# Side-chain replacements in a nanobody designed against an SseB N-terminal domain protein

The starting design was a 122-residue nanobody (VHH) for which modelling found no reliable position on its target, an SseB N-terminal domain-containing protein from Saccharopolyspora. All structures were computed, as was each judgement that a change strengthened, weakened or preserved binding; nothing was measured.

Target sequence: MSVGEPDLTALARAVSAGERPIKAFYAAFAKAVVYARRPERPGVFVTDTEGQGRWTVAFTSLDRLAAYAGECDYISMPGSIFLELVPPGVGVMVDPDDDHRLPLVARVDDFFALEREWKRTAPARQAAARKAVR

Starting nanobody: QVQLVESGGGLVQAGGSLRLSCAASGRTFILFVMGWFRQAPGKERDIVAAIILLEDSTYYADSVKGRFTISRDNAKNTVYLQMNSLKPEDTAVYYCNALHFDTRAVRFTHSWGQGTQVTVSS

Folding the sequences together gives this model.
């Protein structure tokens, strides 16, 4: 019996419902094949969503990638390898158009981005200038 | 939303110890990182220690390695910072932080505590 995409989907839902820990998803994701759009140079696409951070997307199936981006050149790799390509401070949204969508923090040094974010928000609490960016 | 409440700060002589606590409450189910930052008057805020809830791995700033220990209570949404061998240079306001995701709003959110003062006298 094949196990794969349905197991990841069910696990993502369980994590979002508080039934399973996030580390269980990371373990399964690391071993699974994930899909993304193929960039011209090695790496991942990053979108800066002003006020919501910088993101890349990953898909648990090629069909989900195609639904999101249309037919396109793609890359596929184990999730652990994909996470290594993600730049510091960039979040990973898994299956962004599905109800089971799940965010990941790709690198431990993303916690250090909290220091930068705290610096940004402290002036904002005093001087609110950055919220105008859309 | 996650609400963070710190406790355990105070005045202590150099060489002493303090234990900070940070209790997280709310309806957010996906906590990624909890940790501690500190800010001395007139200085930039710096990371002190963090626990990455992915695999309970920890991070420490070089200035506190071997003296501070971050831990969590598996039965509670609480993290602790045990601070030993305190130095005057450790004097600062200590802030708890949690990196979490609200799956309904589909956003990463940083929650910060109000801070607790730690003062280490010579």
């Amino acid at each position: 019996m094949s196990v794969g995409e349905p197991d990841l989907t069910a696990l993502a839902r369980a994590v979002s419902a508080g039934e399973r820990p996030i580390k269980a998803f990371y373990a399964a994701f690391a071993k699974a094949v994930v899909y993304a759009r193929r960039p011209e140079r090695p790496g991942v696409f990053v979108t800066d969503t002003e006020g919501q951070g910088r993101w890349t997307v990953a898909f648990t199936s090629l069909d989900r990638l195609a639904a999101y981006a249309g037919e396109c050149d793609y890359i596929s790799m184990p999730g652990s390898i994909f996470l290594e390509l993600v730049p510091p401070g960039v979040g990973v949204m898994v299956d962004p158009d599905d109800d089971h969508r799940l965010p990941l923090v790709a690198r431990v040094d993303d916690f250090f981005a909290l220091e930068r974010e705290w610096k940004r928000t402290a002036p904002a609490r005093q001087a609110a200038a950055r919220k105008a960016v859309r | 939303q996650v609400q963070l409440v710190e406790s355990g700060g105070g005045l202590v002589q150099a060489g002493g110890s303090l234990r900070l606590s940070c209790a997280a409450s709310g309806r957010t189910f996906i906590l990624f990182v909890m940790g501690w930052f500190r800010q001395a008057p007139g200085k930039e805020r710096d990371i002190v220690a963090a626990i990455i809830l992915l695999e309970d791995s920890t991070y420490y700033a070089d200035s506190v390695k071997g003296r501070f220990t971050i831990s969590r209570d598996n039965a509670k949404n609480t993290v602790y910072l045990q601070m030993n061998s305190l130095k005057p240079e450790d004097t600062a306001v200590y802030y708890c932080n949690a990196l979490h995701f609200d799956t309904r709003a589909v956003r990463f959110t940083h929650s910060w505590g109000q801070g607790t003062q730690v003062t280490v006298s010579s």

Residues are numbered sequentially along each chain, without an antibody numbering scheme. Each variant was made from, and compared with, the best design up to that point, called the parent. Replacements always refer to the binder.

## 1. F32→Q + L53→K

The F32→Q + L53→K variant was predicted to leave the binder less able to bind the target. It exchanged hydrophobic side chains in CDR1 and CDR2 for an amide and a positive charge. Neither parent nor variant could be placed reliably, so no contacts explained the decline. The starting design remained the parent.

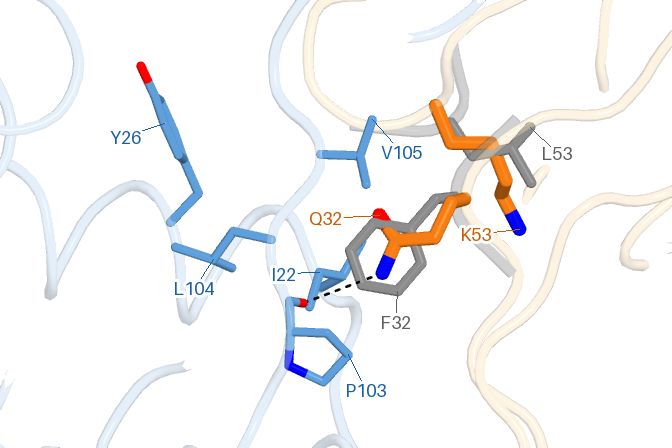
F32→Q + L53→K near target I22, Y26 and P103–V105, with old side chains in gray, new ones in orange and target residues in blue. Only one of the repeated predictions is pictured each time, with dashes for its possible hydrogen bonds; only those that persist from model to model count as bonds in the text.

## 2. I52→F + T103→I + F108→Y

For I52→F + T103→I + F108→Y, binding was expected to be weaker than the parent's. The variant added an aromatic ring to CDR2, while in CDR3 one position lost a hydroxyl and another gained one. With the binder's placement still uncertain, the result had no structural explanation, and the replacements were dropped.

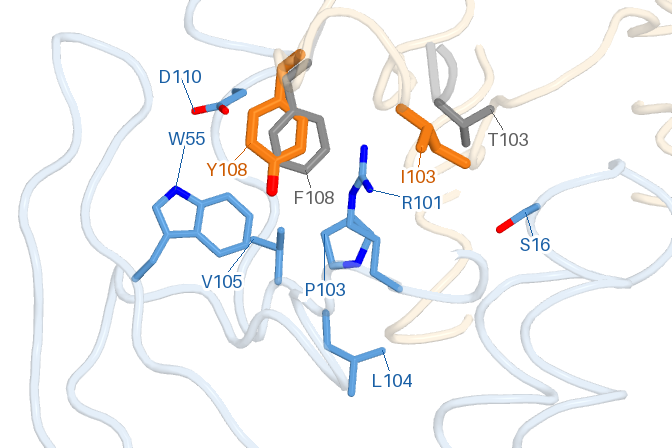
F108→Y and T103→I, with target residues including S16, W55, R101 and P103.

## 3. L54→V + V106→F

With L54→V + V106→F, the binder appeared in the model to bind far more tightly. A well-defined complex emerged, in which V54 of CDR2 rested against target Y26 and F106 of CDR3 lay against target Q52 and M93. A phenyl ring reaches further than valine and suits the flexible, nonpolar methionine side chain. Either replacement, or both, may have settled the binder, and this variant became the parent.

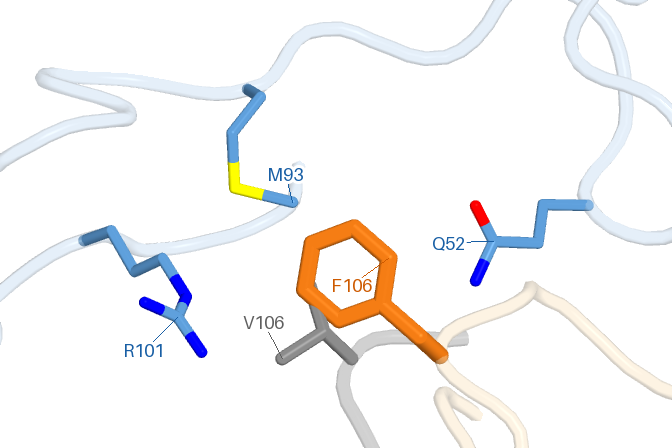
V106→F beside target Q52, M93 and R101.

## 4. V54→P + F106→H

Once V54→P + F106→H was present, the binder's predicted hold loosened greatly. The parent's contacts at these positions, with target Y26, Q52 and M93, could no longer be assigned because the complex became ill-defined. Proline may have distorted CDR2, and the smaller, more polar histidine may have suited target M93 poorly. The parent was kept.

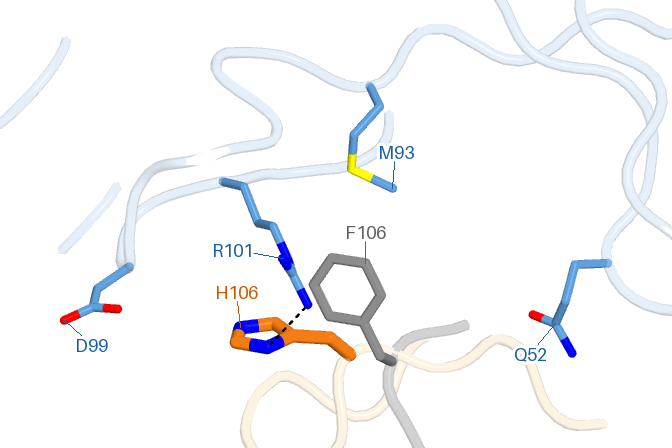
F106→H near target Q52, M93, D99 and R101.

## 5. V54→Y + E55→N

Under V54→Y + E55→N, the computed interaction with the target was favoured. Binder Y54 retained valine's contact with target Y26 and also reached target V108, plausibly covering more nonpolar surface. Binder residue 55, also in CDR2, lost its negative charge but made no consistent contact in either form. Both replacements were carried forward, even though framework R72 now lay near the similarly charged target K23.

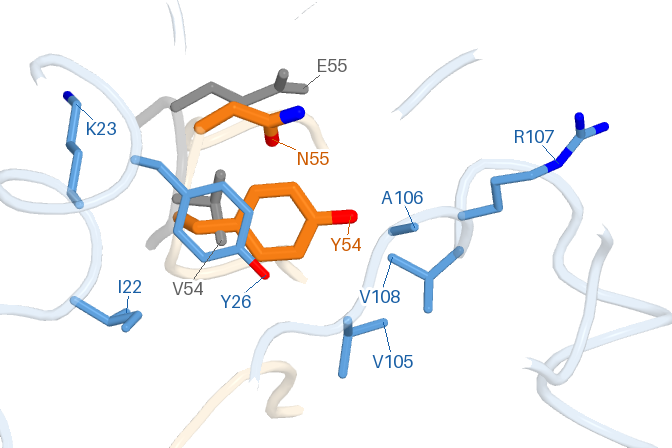
V54→Y + E55→N, with target residues including K23, Y26 and V108.

## 6. F32→L + F106→I

The F32→L + F106→I variant was predicted to be much less able to bind. Binder F32 had spanned target I22, Y26, L104 and V105, whereas leucine met only P103 and V105. In CDR3, isoleucine kept the contact with target R101 but lost M93. The binder shifted, and its Y54 left target V108. Branched aliphatic groups apparently substituted poorly for one or both flat rings, and the parent stayed.

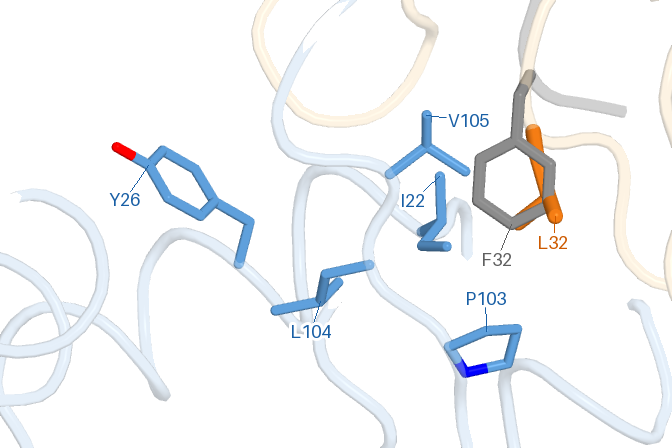
F32→L among target I22, Y26, P103, L104 and V105.

## 7. L31→G + I52→Q + Y54→Q

For L31→G + I52→Q + Y54→Q, expected binding was weaker than the parent's. Binder residue 31 only grazed target I22 in either form. The new CDR2 glutamines at 52 and 54 formed hydrogen bonds to the backbone of target V108 and V105, respectively, but binder I30 lost target I22 and P103, and binder F32 lost target Y26. The bonds may not have repaid the cost of burying polar groups and disturbing CDR1. The variant was set aside.

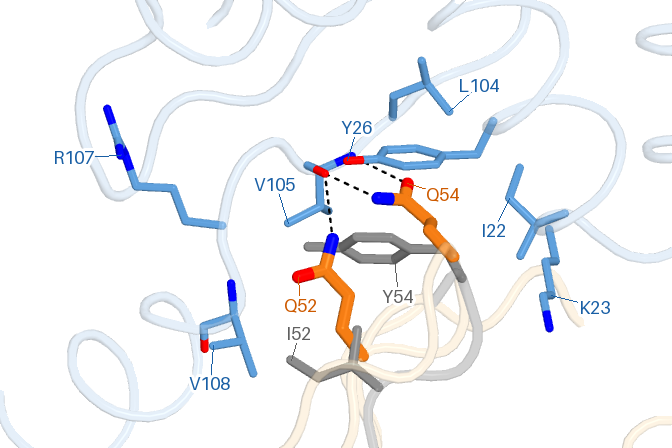
Y54→Q and I52→Q, with target residues including I22, Y26, V105 and V108.

## 8. D56→N + R107→F

With D56→N + R107→F, the modelled binder appeared to bind far less tightly. In CDR2, D56 had formed a salt bridge with target K23, while the neutral asparagine found no stable partner. In CDR3, phenylalanine lay against target Q52 and W118, where arginine had merely brushed G51 and Q52. The binder moved, and its I47 and A50 left target F111. Loss of the charge pair was a plausible contributor, and neither replacement was retained.

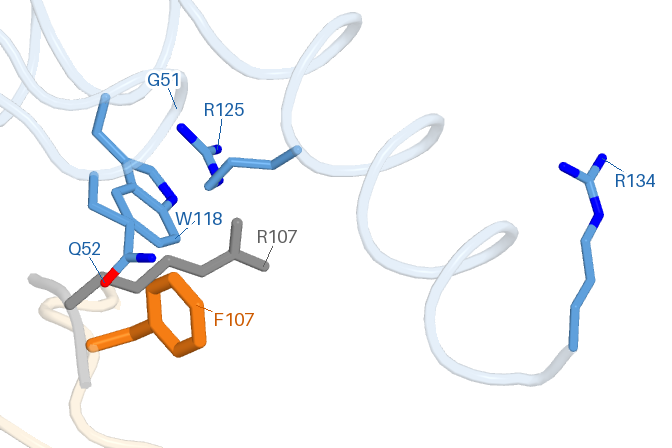
R107→F, with target residues including G51, Q52 and W118.

## 9. F108→L + S111→D

When F108→L + S111→D was introduced, the predicted hold on the target loosened. Binder F108 in CDR3 had covered target W55, P103, L104 and V105, of which leucine reached only W55 and V105. Binder residue 111 made no lasting contact as serine or aspartate. Poorer filling of this hydrophobic patch was the likelier cause, although the added charge could not be excluded. The parent was unchanged.

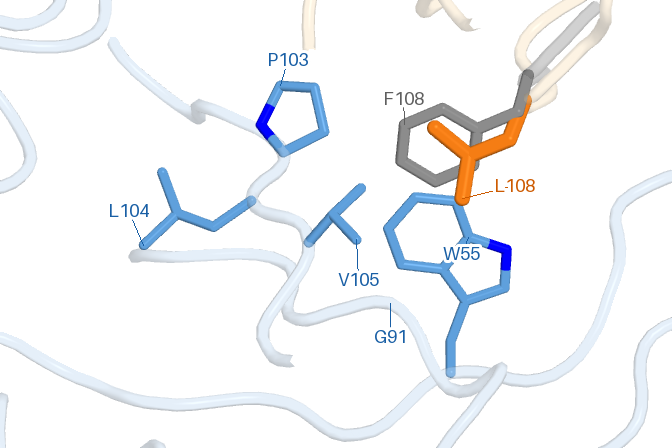
F108→L, with target residues including W55, P103, L104 and V105.

## 10. R107→I + H110→W

Under R107→I + H110→W, the computed interaction was essentially unaffected. Both CDR3 positions had been marginal, with arginine skimming target G51 and Q52 and histidine skimming target L114. Isoleucine now leaned on target Q52 and tryptophan on target F111, and the binder shifted so that its A105 backbone formed a hydrogen bond with target Q52. These contacts brought no clear benefit, and the parent was kept.

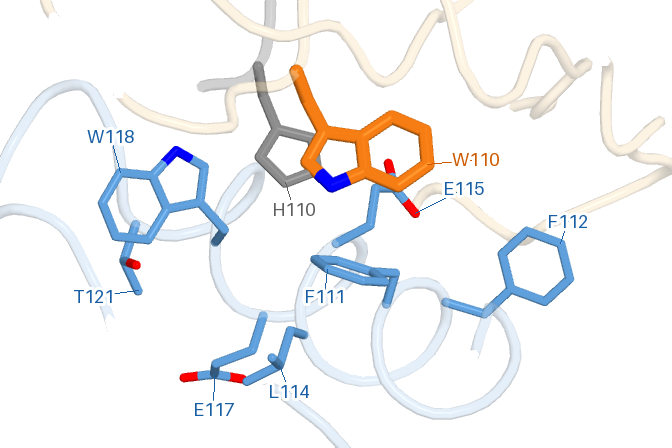
H110→W, with target residues including F111, L114, E115 and W118.

## 11. Y54→W + D56→S + H110→T

The Y54→W + D56→S + H110→T variant was predicted to leave the binder less able to bind. Tryptophan added target V105 to tyrosine's contacts with Y26 and V108, and threonine sat more closely against target L114 than histidine had. Serine, however, could not form the salt bridge and scarcely reached target K23. This second setback on removing the charge at binder position 56 suggested that it mattered. The variant was not adopted.

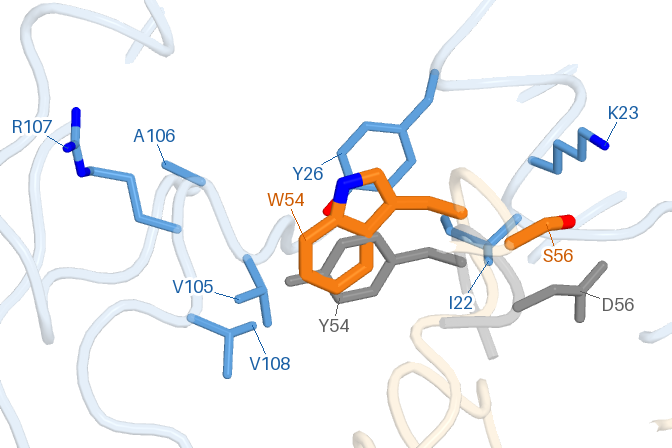
Y54→W and D56→S, with target residues including K23, Y26, V105 and V108.

## 12. Y54→V + F101→W + H110→F

For Y54→V + F101→W + H110→F, binding was expected to be stronger than the parent's. Where histidine had hardly met target L114, binder F110 nestled among the helical target residues F111, L114, E115 and W118, a largely hydrophobic site suited to a phenyl ring. Binder W101 in CDR3 kept target P103 and exchanged W55 for M93. With the binder repositioned, its restored V54 met target I22, Y26 and A106, so tyrosine was dispensable there. All three replacements passed into the new parent, their separate contributions unresolved.

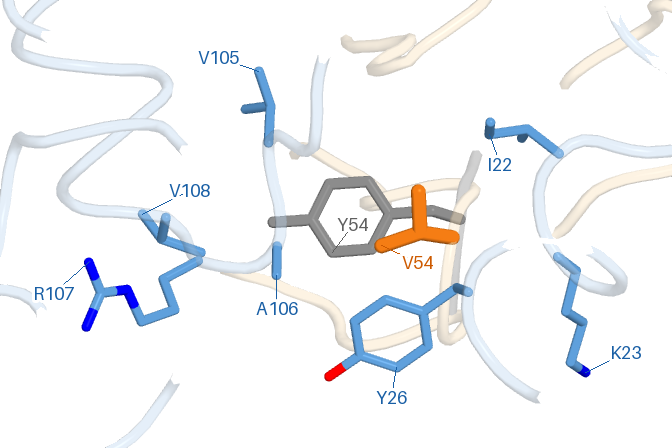
Y54→V, with target residues including I22, Y26 and A106.

## 13. F32→K + D56→E + F108→D

With F32→K + D56→E + F108→D, the binder appeared in the model to bind much less tightly, and its placement became uncertain. In the parent, F32 had touched target I22, P103 and V105, and F108 target W55, P103 and V105. Charges on these nonpolar surfaces would probably be costly to bury. Glutamate preserved the charge that had paired with target K23, but its effect could not be separated. The parent stood.

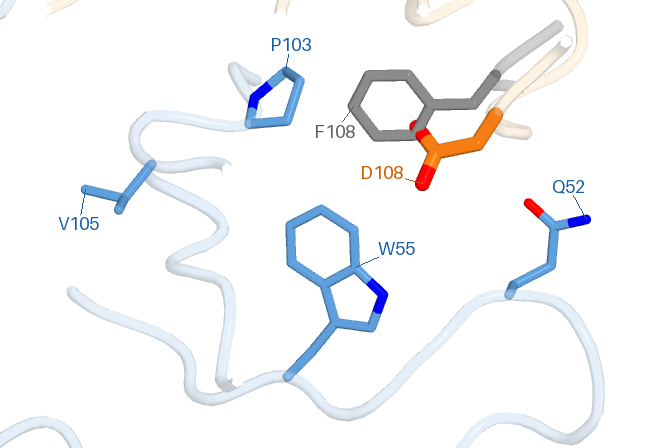
F108→D near target Q52, W55, P103 and V105.

## 14. I30→W + F110→I

Once I30→W + F110→I was present, the predicted hold loosened sharply, and no dependable complex remained. Binder I30 in CDR1 had fitted against target V15 and I22, where tryptophan may have been too bulky. Isoleucine, in turn, may have been unable to span the site from target F111 to W118 as phenylalanine had. Both replacements were discarded.

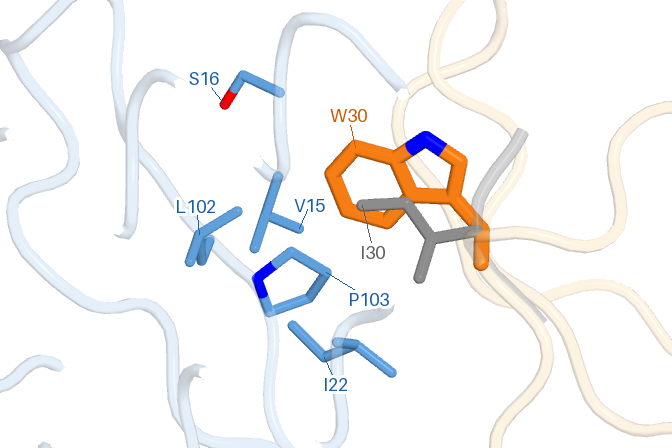
I30→W, with target residues including V15, S16 and I22.

## 15. F32→H + A50→F + T109→S

Under F32→H + A50→F + T109→S, the computed interaction was favoured. In CDR2, alanine had only just reached target F111, whereas F50 lay against target V108, F111 and F112, apparently filling vacant hydrophobic space. Binder H32 kept a flat ring against target I22 and P103 but lost V105, and S109 in CDR3 touched target W118 as threonine had. The contacts pointed to F50, although it was not tested alone. This variant became the parent.

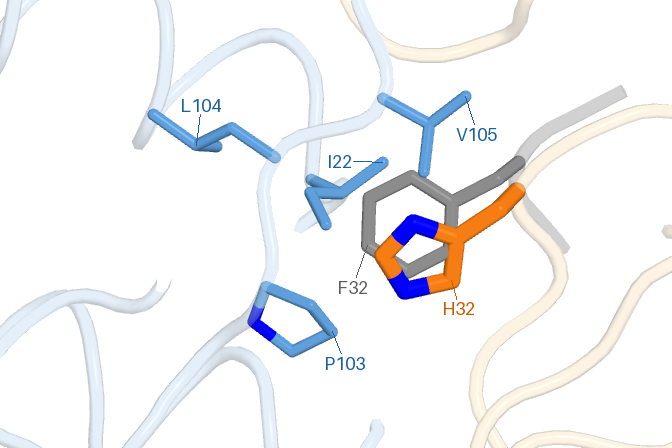
F32→H among target I22, P103, L104 and V105.

## 16. F50→R + F108→V

The F50→R + F108→V variant was predicted to be far less able to bind. Arginine formed a hydrogen bond to the backbone of target V108 but gave up the ring's packing against target V108, F111 and F112. Valine at binder position 108 preserved a backbone hydrogen bond to target Q52 and contact with W55, while losing P103 and V105. Reduced hydrophobic coverage at both sites probably outweighed the new bond, and the parent was retained.

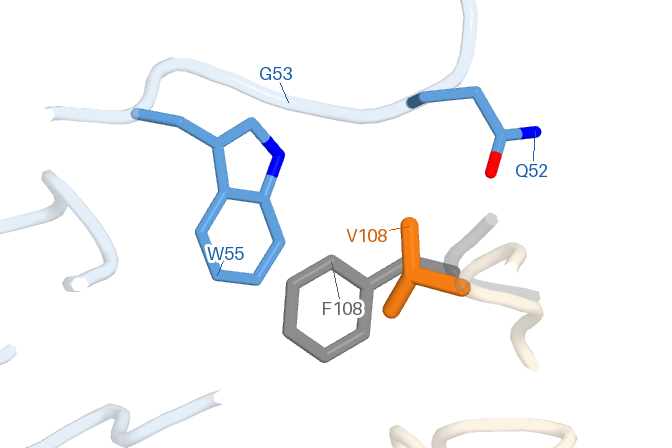
F108→V beside target Q52, G53 and W55, with the old binder superimposed on the new pose.

## The final design and the target's preferences

The best design overall was variant 15, which formed a confidently modelled interface and was predicted to bind far better than the start. It carried F32→H + A50→F + L54→V + E55→N + F101→W + V106→F + T109→S + H110→F.

Final nanobody: QVQLVESGGGLVQAGGSLRLSCAASGRTFILHVMGWFRQAPGKERDIVAFIILVNDSTYYADSVKGRFTISRDNAKNTVYLQMNSLKPEDTAVYYCNALHWDTRAFRFSFSWGQGTQVTVSS

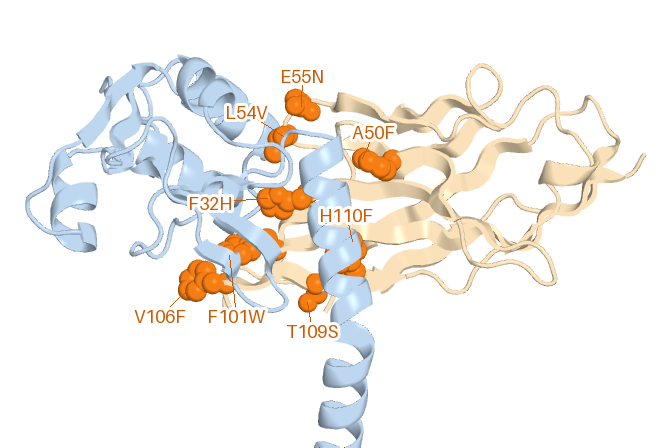
The whole final complex, with the target in pale blue, the binder in pale orange and side chains differing from the start as orange spheres.

The predictions favoured aromatic coverage of the target's hydrophobic surfaces, though every preference was inferred from combined replacements. Binder F50 and F110 covered the helical face from target V108 to W118. Binder F108 covered target W55, P103 and V105, and every variant that replaced it fared worse. Binder W101 met target M93, R101 and P103, with binder F106 also against target R101.

Around target V15, I22 and Y26, the favoured binder residues were isoleucine at 30, a flat ring (histidine or phenylalanine) at 32, and valine or tyrosine at 54. Binder I52 supplied a nonpolar contact along target A106–V108. The main polar features were the salt bridge from binder D56 to target K23 and hydrogen bonds from binder N55 to the target A106 backbone and from the binder F108 backbone to target Q52.

The predictions argued against charges at binder positions 32, 50 and 108, aliphatic substitutes for the rings at 106, 108 and 110, proline at 54, tryptophan at 30 and loss of the acid at 56. New hydrogen bonds to the target backbone did not rescue variants that sacrificed hydrophobic packing.